Researcher: What surface does the binder cover on this target, a bacterial toxin 50 domain-containing protein from a Brevundimonas species?

Modeller: A short, alanine-rich helix and the loops around it, which carry several arginines. The structures and the effects on the interface all come from computation, and none is measured.

Researcher: The target sequence is MTAQAGRFGNAIARVTPGTAQRAQVIQQRTQQANLATHPEGWNRLNAAKQAVHSPGTNREGASILNESASKLFERHAGLGQTVAGTRGAPGFRERITEPGRVIGQVVDRAGNAQATDSAIVHYSRTGYHIVPSNPSGNPMFFPVP

The starting design, a 63-residue minibinder, is MAGWAEDDPETRELIEEAAEAVDAYERDPNPSPEKRRALDELQRALEEGGPPAEIRRLARVLQ

This is the structural model for those sequences.
Amino acid sequence: MTAQAGRFGNAIARVTPGTAQRAQVIQQRTQQANLATHPEGWNRLNAAKQAVHSPGTNREGASILNESASKLFERHAGLGQTVAGTRGAPGFRERITEPGRVIGQVVDRAGNAQATDSAIVHYSRTGYHIVPSNPSGNPMFFPVP
Amino acid sequence: MAGWAEDDPETRELIEEAAEAVDAYERDPNPSPEKRRALDELQRALEEGGPPAEIRRLARVLQ
């Protein structure tokens, strides 16, 4: 059952303007469907928890999100990579990535900050909050300070 | 977080108090209507930069 149909399909696939529009519509519908499975409260910003990770109000030593959490949520929530739990159940977390852009700084236990394009969305009935996570795919994209 | 004094220890304490209150709310499996309203008001006040005294009052309601 591990046929190479995907490689064959990739070899003949062509991207046209109409194909890109349909892909965006499908992605938006998938996102909406996934967010709709979330329990009450999950899709609202948890402002208190987010402020702990926001410039100027952050807890000492916390990773800092430099982008609007609600805009990142709007673009990526529901489409991320599951990194804990099951969507819709307590403990679910998903990783999101903003290609080509630094969205925050990850701070390790020693206090070292590293720029990242990636974050984890945490969910609960009081809302979501977004915490920068290590860049996993392209270390050349994030220069050491 | 609009309107907050940046890198101010009192603002950080306010934020920590609010975060602890939200955590307490999460531990209540059946929050009262008063607590539900207070959560909504607290989150809005934090987003809009509301008075610290009101944020503390709302945080206490959640606990």

How do they meet?

Modeller: The binder's opening loop lies along the target's Gly56 and Thr57. Its first helix runs from the target's Arg59, past Ala51, to the loop holding Ser124, Arg125 and Thr126. Its second helix covers the target's Arg44 and Asn46 through Ala48. Each mutant is compared with the baseline, the best design so far.

Researcher: What does Ile15Phe do, in the binder's first helix?

Modeller: Predicted affinity is lower. Phenylalanine meets the target's Ala51 and Thr57 just as isoleucine does, but the binder's neighbouring Glu16 loses its salt bridge to the target's Arg59. The bulkier ring may shift the helix without gaining a partner. Ile15 stays.

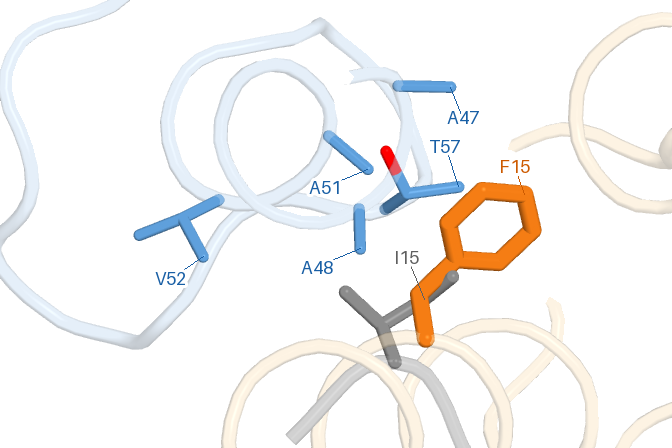
Ile15Phe near the target's Ala51 and Thr57, with the old side chain gray, the new one orange and target residues blue. In every panel, a dashed line is a polar contact in that particular model; only those that persist from model to model count as bonds in the text.

Researcher: And Gln43Leu, in the second helix?

Modeller: The modelled interface improves greatly. Glutamine hydrogen-bonds to the target's Asn46 and the backbone of Ala47, Ala48 and Thr126. Leucine gives up those bonds and rests against Arg44 and Asn46, while the binder's Pro31 gains contact with the target's Arg125. Burying a nonpolar side chain probably pays better here, since polar groups must shed water before they can pair. This mutant becomes the baseline.

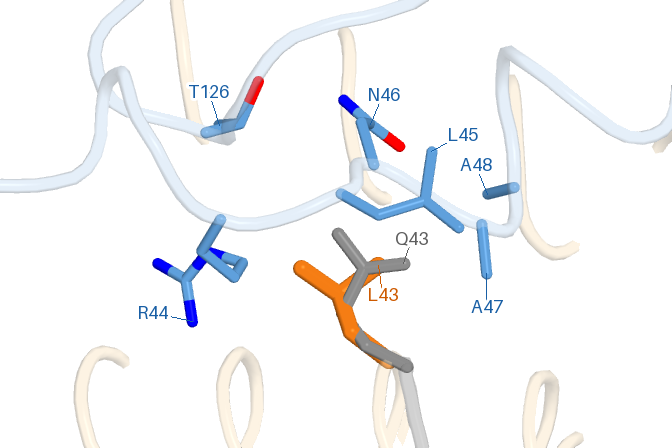
Gln43Leu among the target's Arg44, Asn46, Ala47, Ala48 and Thr126.

Researcher: What about Tyr25Asn, in the first helix?

Modeller: It is expected to reduce affinity sharply. Tyrosine lies against the target's Thr126, and its backbone hydrogen-bonds to Arg125. With asparagine, the binder cannot be placed reliably. A small polar side chain presumably cannot provide the ring's support, so the baseline stands.

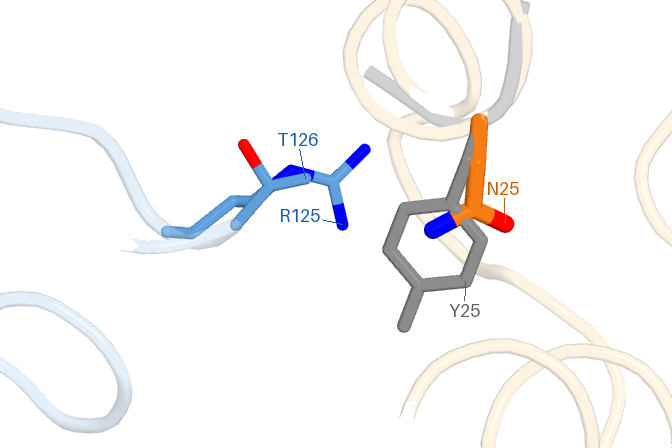
Tyr25Asn, laid onto the earlier design's pose, beside the target's Arg125 and Thr126.

Researcher: And Tyr25Phe, at the same position?

Modeller: Predicted affinity is essentially unchanged. Phenylalanine keeps both the backbone bond to the target's Arg125 and the contact with Thr126. Taken with the asparagine result, this suggests that the ring matters and its hydroxyl is dispensable. The baseline keeps tyrosine.

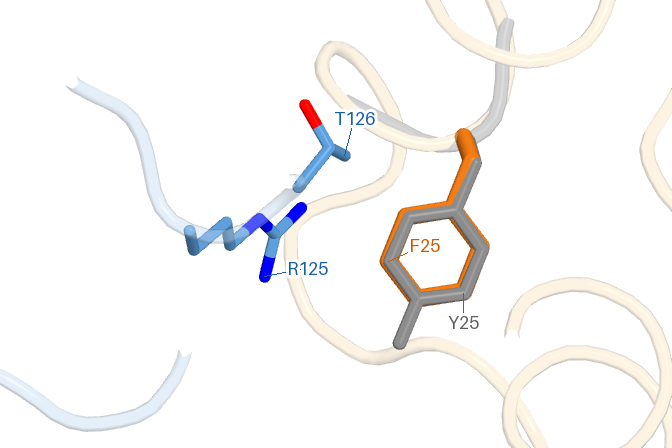
Tyr25Phe beside the target's Arg125 and Thr126.

Researcher: How does Glu47Asp fare, in the second helix?

Modeller: The modelled interface deteriorates badly. The binder's glutamate leans on the target's Ala47, which the shorter aspartate only grazes. The charge is the same, so reach may matter, as may aspartate's weaker preference for helices. The contact change alone seems small for such a loss. Glu47 remains.

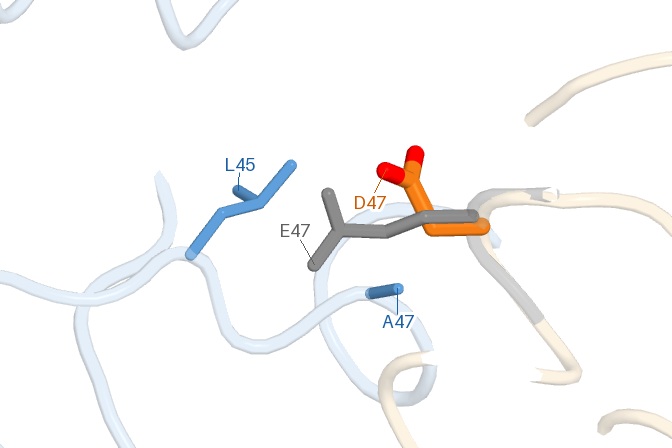
Glu47Asp near the target's Leu45 and Ala47.

Researcher: What happens with Glu16Asp and Glu26Asp together, both in the first helix?

Modeller: They are expected to enhance affinity. Asp16 preserves the salt bridge to the target's Arg59. Asp26 loses glutamate's hydrogen bond to the target's Thr126, though it still touches that residue and keeps the bonds to Ser124 and Arg125. It also adds a salt bridge with Arg125. That is a plausible source of the gain, but this mutant cannot separate the two replacements. Both enter the baseline.

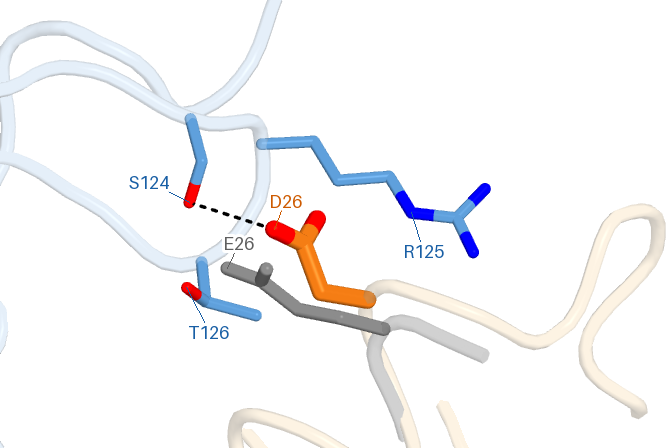
Glu26Asp, one of the paired replacements, with the target's Ser124, Arg125 and Thr126.

Researcher: What of Asp7Asn, in the opening loop?

Modeller: The modelled interface holds about steady. Either residue makes a backbone-to-backbone hydrogen bond with the target's Gly56. That bond needs no side-chain charge, which probably explains the tolerance. Asp7 is retained.

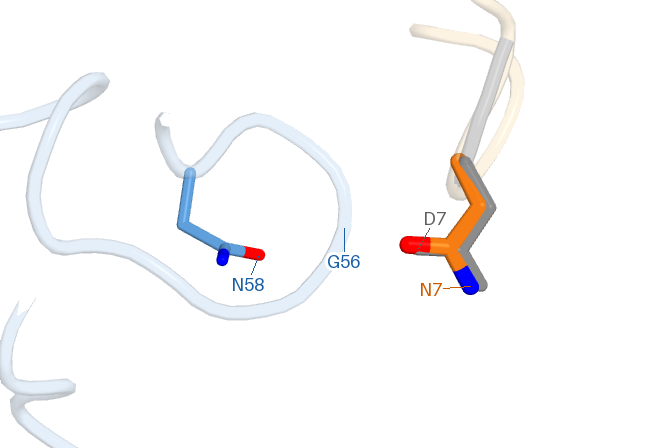
Asp7Asn near the target's Gly56 and Asn58.

Researcher: Suppose Asp26Tyr is combined with Asp40Leu, one in each helix?

Modeller: Predicted affinity is far lower, and no dependable binding arrangement emerges. In the baseline, Asp26 forms a salt bridge with the target's Arg125, and Asp40 does so with Arg44. Larger, uncharged side chains can form neither bridge and may crowd the site. The loss cannot be assigned to either replacement alone, and both are dropped.

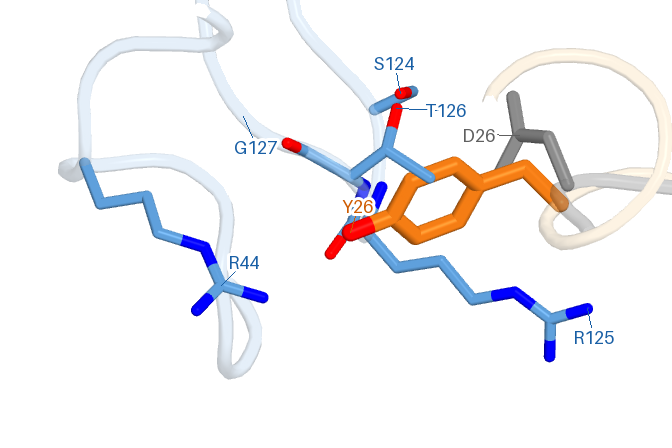
Asp26Tyr, laid onto the earlier design's pose, near the target's Arg44, Ser124, Arg125 and Thr126.

Researcher: And Asp26Glu by itself?

Modeller: That is expected to reduce affinity. Glutamate regains the hydrogen bond to the target's Thr126 but loses the salt bridge with Arg125. Since the binder's Asp16 is still present, this isolates position 26, where the shorter acid seems to place its charge better. Asp26 stays.

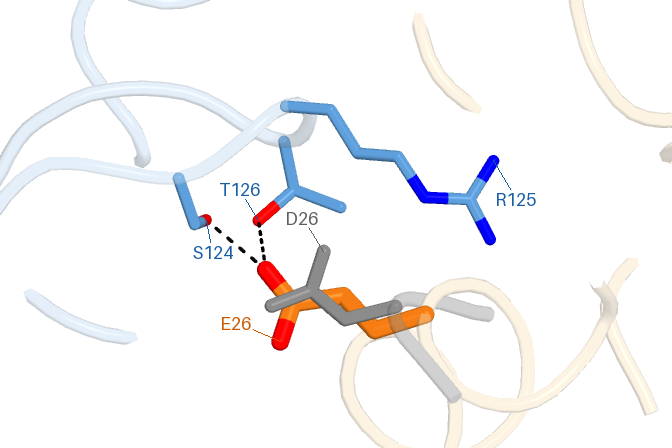
Asp26Glu facing the target's Ser124, Arg125 and Thr126.

Researcher: What comes of Ile15Val with Val22His, both in the first helix?

Modeller: The modelled interface deteriorates severely. Val15 keeps the contacts isoleucine now has with the target's Ala51 and Val52. His22 touches the target's Thr126, as valine does, and also reaches Asn46, while the binder's Ala19 gains contact with the target's Lys49.

The second helix, however, loses ground: Asp40 parts from the target's Arg44, Leu43 from Asn46, and Leu46 from Ala47. Histidine might be wedging that helix away, though the two replacements are not separated here. Neither is kept.

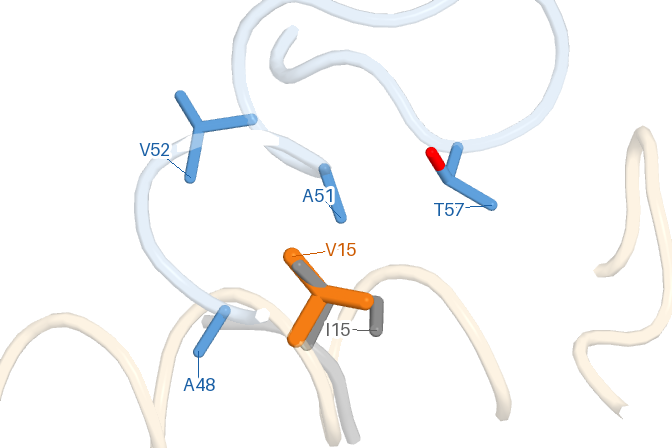
Ile15Val, one of the paired replacements, near the target's Ala48, Ala51, Val52 and Thr57.

Researcher: What does Leu46Trp do, in the second helix?

Modeller: Predicted affinity is much lower. Leucine fits against the target's Ala47 and Ala48, whereas the tryptophan mutant has no trustworthy placement. Alanines let a partner come close to the target's backbone, probably leaving too little room for a double ring. Leu46 remains.

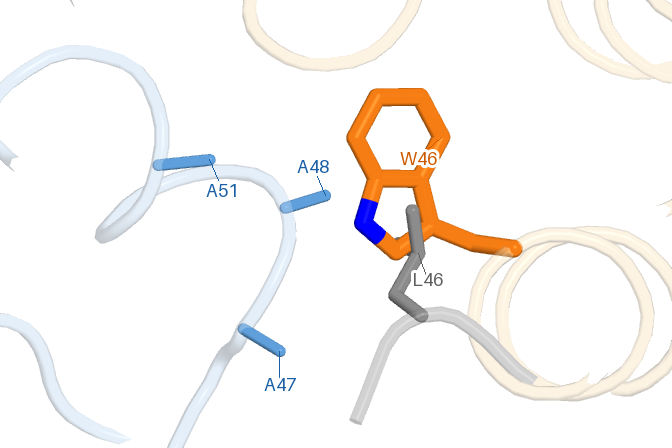
Leu46Trp beside the target's Ala47, Ala48 and Ala51.

Researcher: How about Arg12Glu together with Val22Gln, in the first helix?

Modeller: The pair is expected to reduce affinity greatly, and the binder's position becomes uncertain. Arg12 hydrogen-bonds to the backbone of the target's Asn58, and glutamate cannot stand in as a donor. Val22 offers the target's Thr126 a compact nonpolar surface, whereas glutamine is longer and polar. Either or both could be responsible, and the baseline is unchanged.

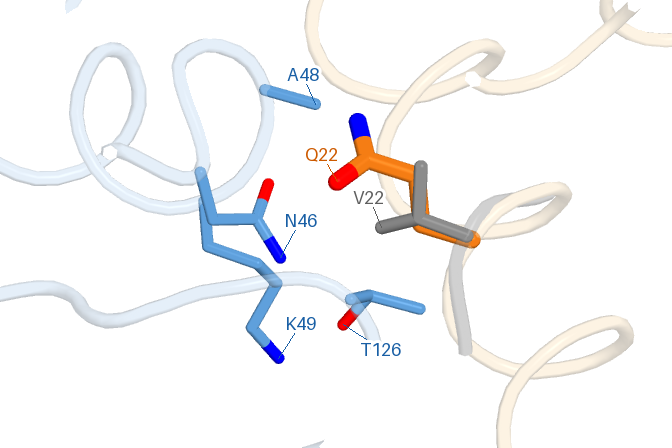
Val22Gln, laid onto the earlier design's pose, among the target's Asn46, Ala48, Lys49 and Thr126.

Researcher: And Ala18Ile in the first helix, with Pro29Asp in the loop after it?

Modeller: The modelled interface deteriorates drastically, leaving no convincing docked arrangement. Ala18 only brushes the target's Ala48, and Pro29 is just within reach of Arg125, so their contacts explain little. Isoleucine may need more space than exists, or losing proline may loosen the loop. Neither replacement goes forward.

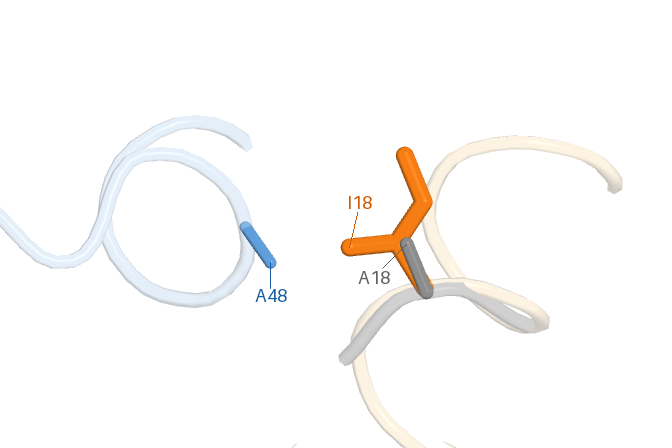
Ala18Ile, laid onto the earlier design's pose, next to the target's Ala48.

Researcher: What about Glu6Gln, in the opening loop?

Modeller: Predicted affinity is higher. Glutamate rests on the target's Gly56, while glutamine only skims Pro55 and Gly56. Meanwhile, the binder's Met1 gains contact with the target's Thr57. Removing a charge may let this acidic loop settle differently, though the contacts at position 6 do not explain the gain. Gln6 joins the baseline.

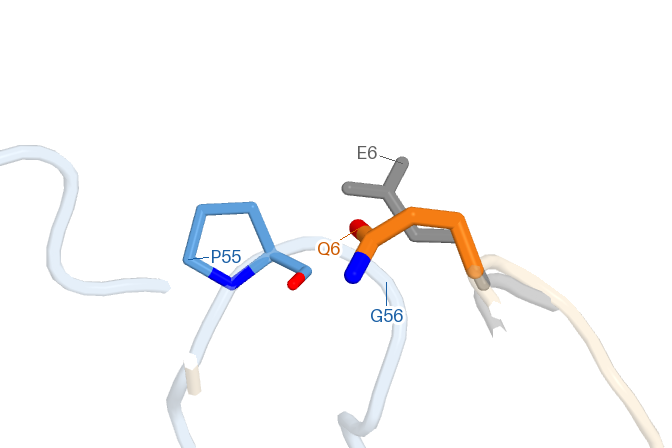
Glu6Gln near the target's Pro55 and Gly56.

Researcher: And Ala5His, next door?

Modeller: It is expected to reduce affinity. Both side chains make only glancing contact with the target's Gly56, but the binder's Met1 loses its contact with Thr57. The effect therefore looks indirect, perhaps through the shape of the loop. Ala5 stays.

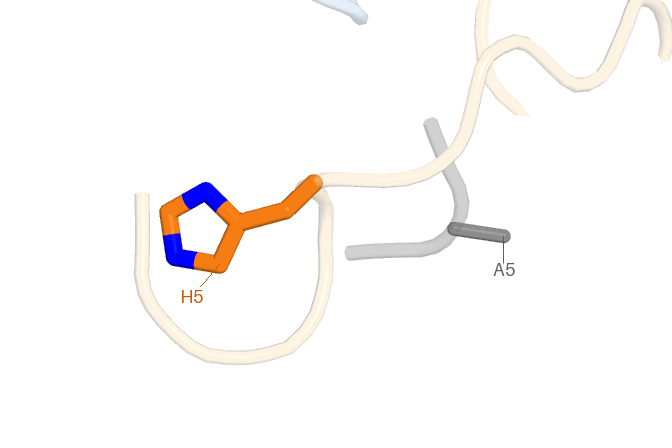
Ala5His, with the old binder laid onto the new pose and no target residue close enough to be drawn.

Researcher: How does Asp26Glu behave with Gln6 in place?

Modeller: The modelled interface deteriorates here too. Glutamate again trades the salt bridge with the target's Arg125 for a hydrogen bond to Thr126. The binder's Tyr25 also stops resting against the target's Arg125, and its Asp23 loses close packing with Lys49. Aspartate is favored in both backgrounds and is kept.

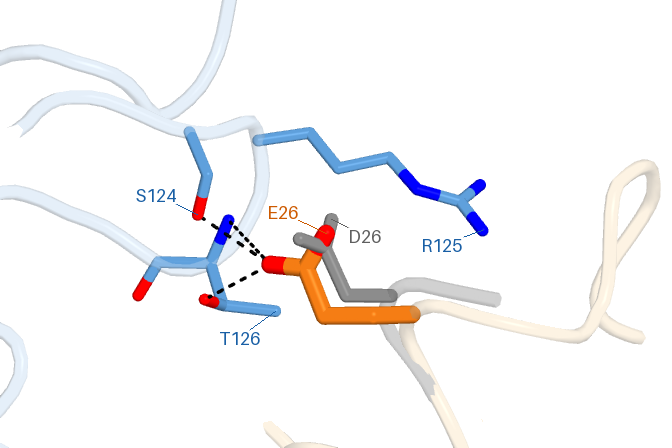
Asp26Glu alongside the target's Ser124, Arg125 and Thr126.

Researcher: And Asp16Glu, in the first helix?

Modeller: Predicted affinity stays about the same. Either acid forms the salt bridge with the target's Arg59. The same packing by the binder's Asp23 and Tyr25 is lost, so it probably contributes little. This suggests that the earlier double replacement owes its gain mainly to Asp26. The baseline keeps Asp16.

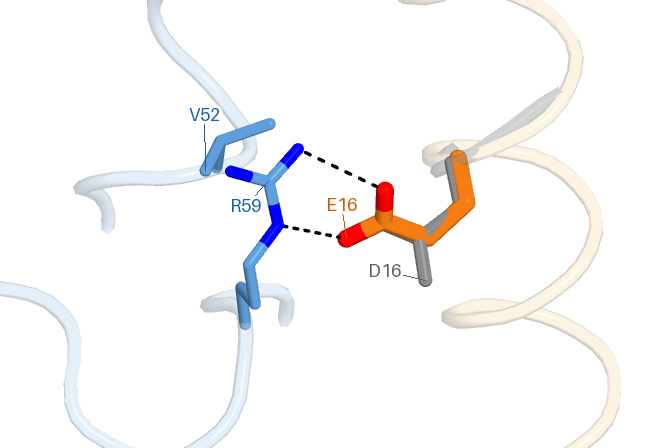
Asp16Glu near the target's Val52 and Arg59.

Researcher: Which design is best overall?

Modeller: The one carrying Glu6Gln, Glu16Asp, Glu26Asp and Gln43Leu. Its predicted affinity is far higher than the starting design's, and its interface is modelled with confidence.

Its sequence is MAGWAQDDPETRELIDEAAEAVDAYDRDPNPSPEKRRALDELLRALEEGGPPAEIRRLARVLQ

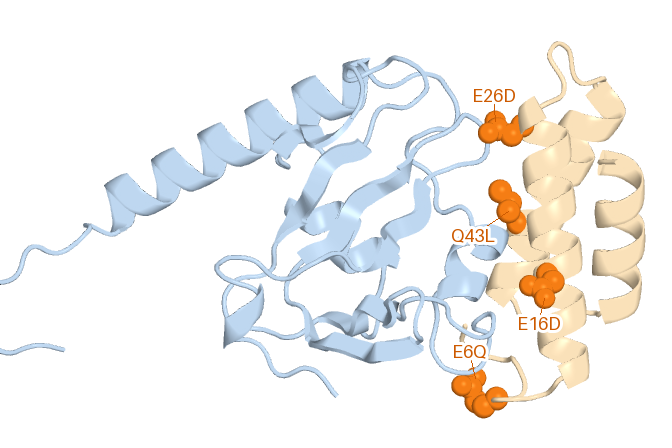
The final complex, with the target pale blue, the binder pale orange and side chains that differ from the start as orange spheres.

Researcher: So what does this target want from a binder?

Modeller: The predictions favor moderately sized nonpolar side chains around its short helix: the binder's Leu43 against the target's Arg44 and Asn46, Leu46 against Ala47 and Ala48, and Ile15 against Ala51 and Val52. Binder position 25 does well with an aromatic ring beside the target's Thr126.

Around these, acids meet the target's positive charges. Binder position 26 prefers aspartate for Arg125, while position 16 accepts either acid for Arg59. The binder's Asp40 pairs with the target's Arg44, and Asp23 with Lys49, though neither is tested alone. In the opening loop, the predictions favor Gln6 and Ala5, and position 7 contributes a backbone bond.

They argue against large rings at binder positions 15 and 46, asparagine at 25 and shortening Glu47. The binder's Arg12, Ala18, Val22 and Pro29 are also safest left alone, although that evidence comes only from paired replacements.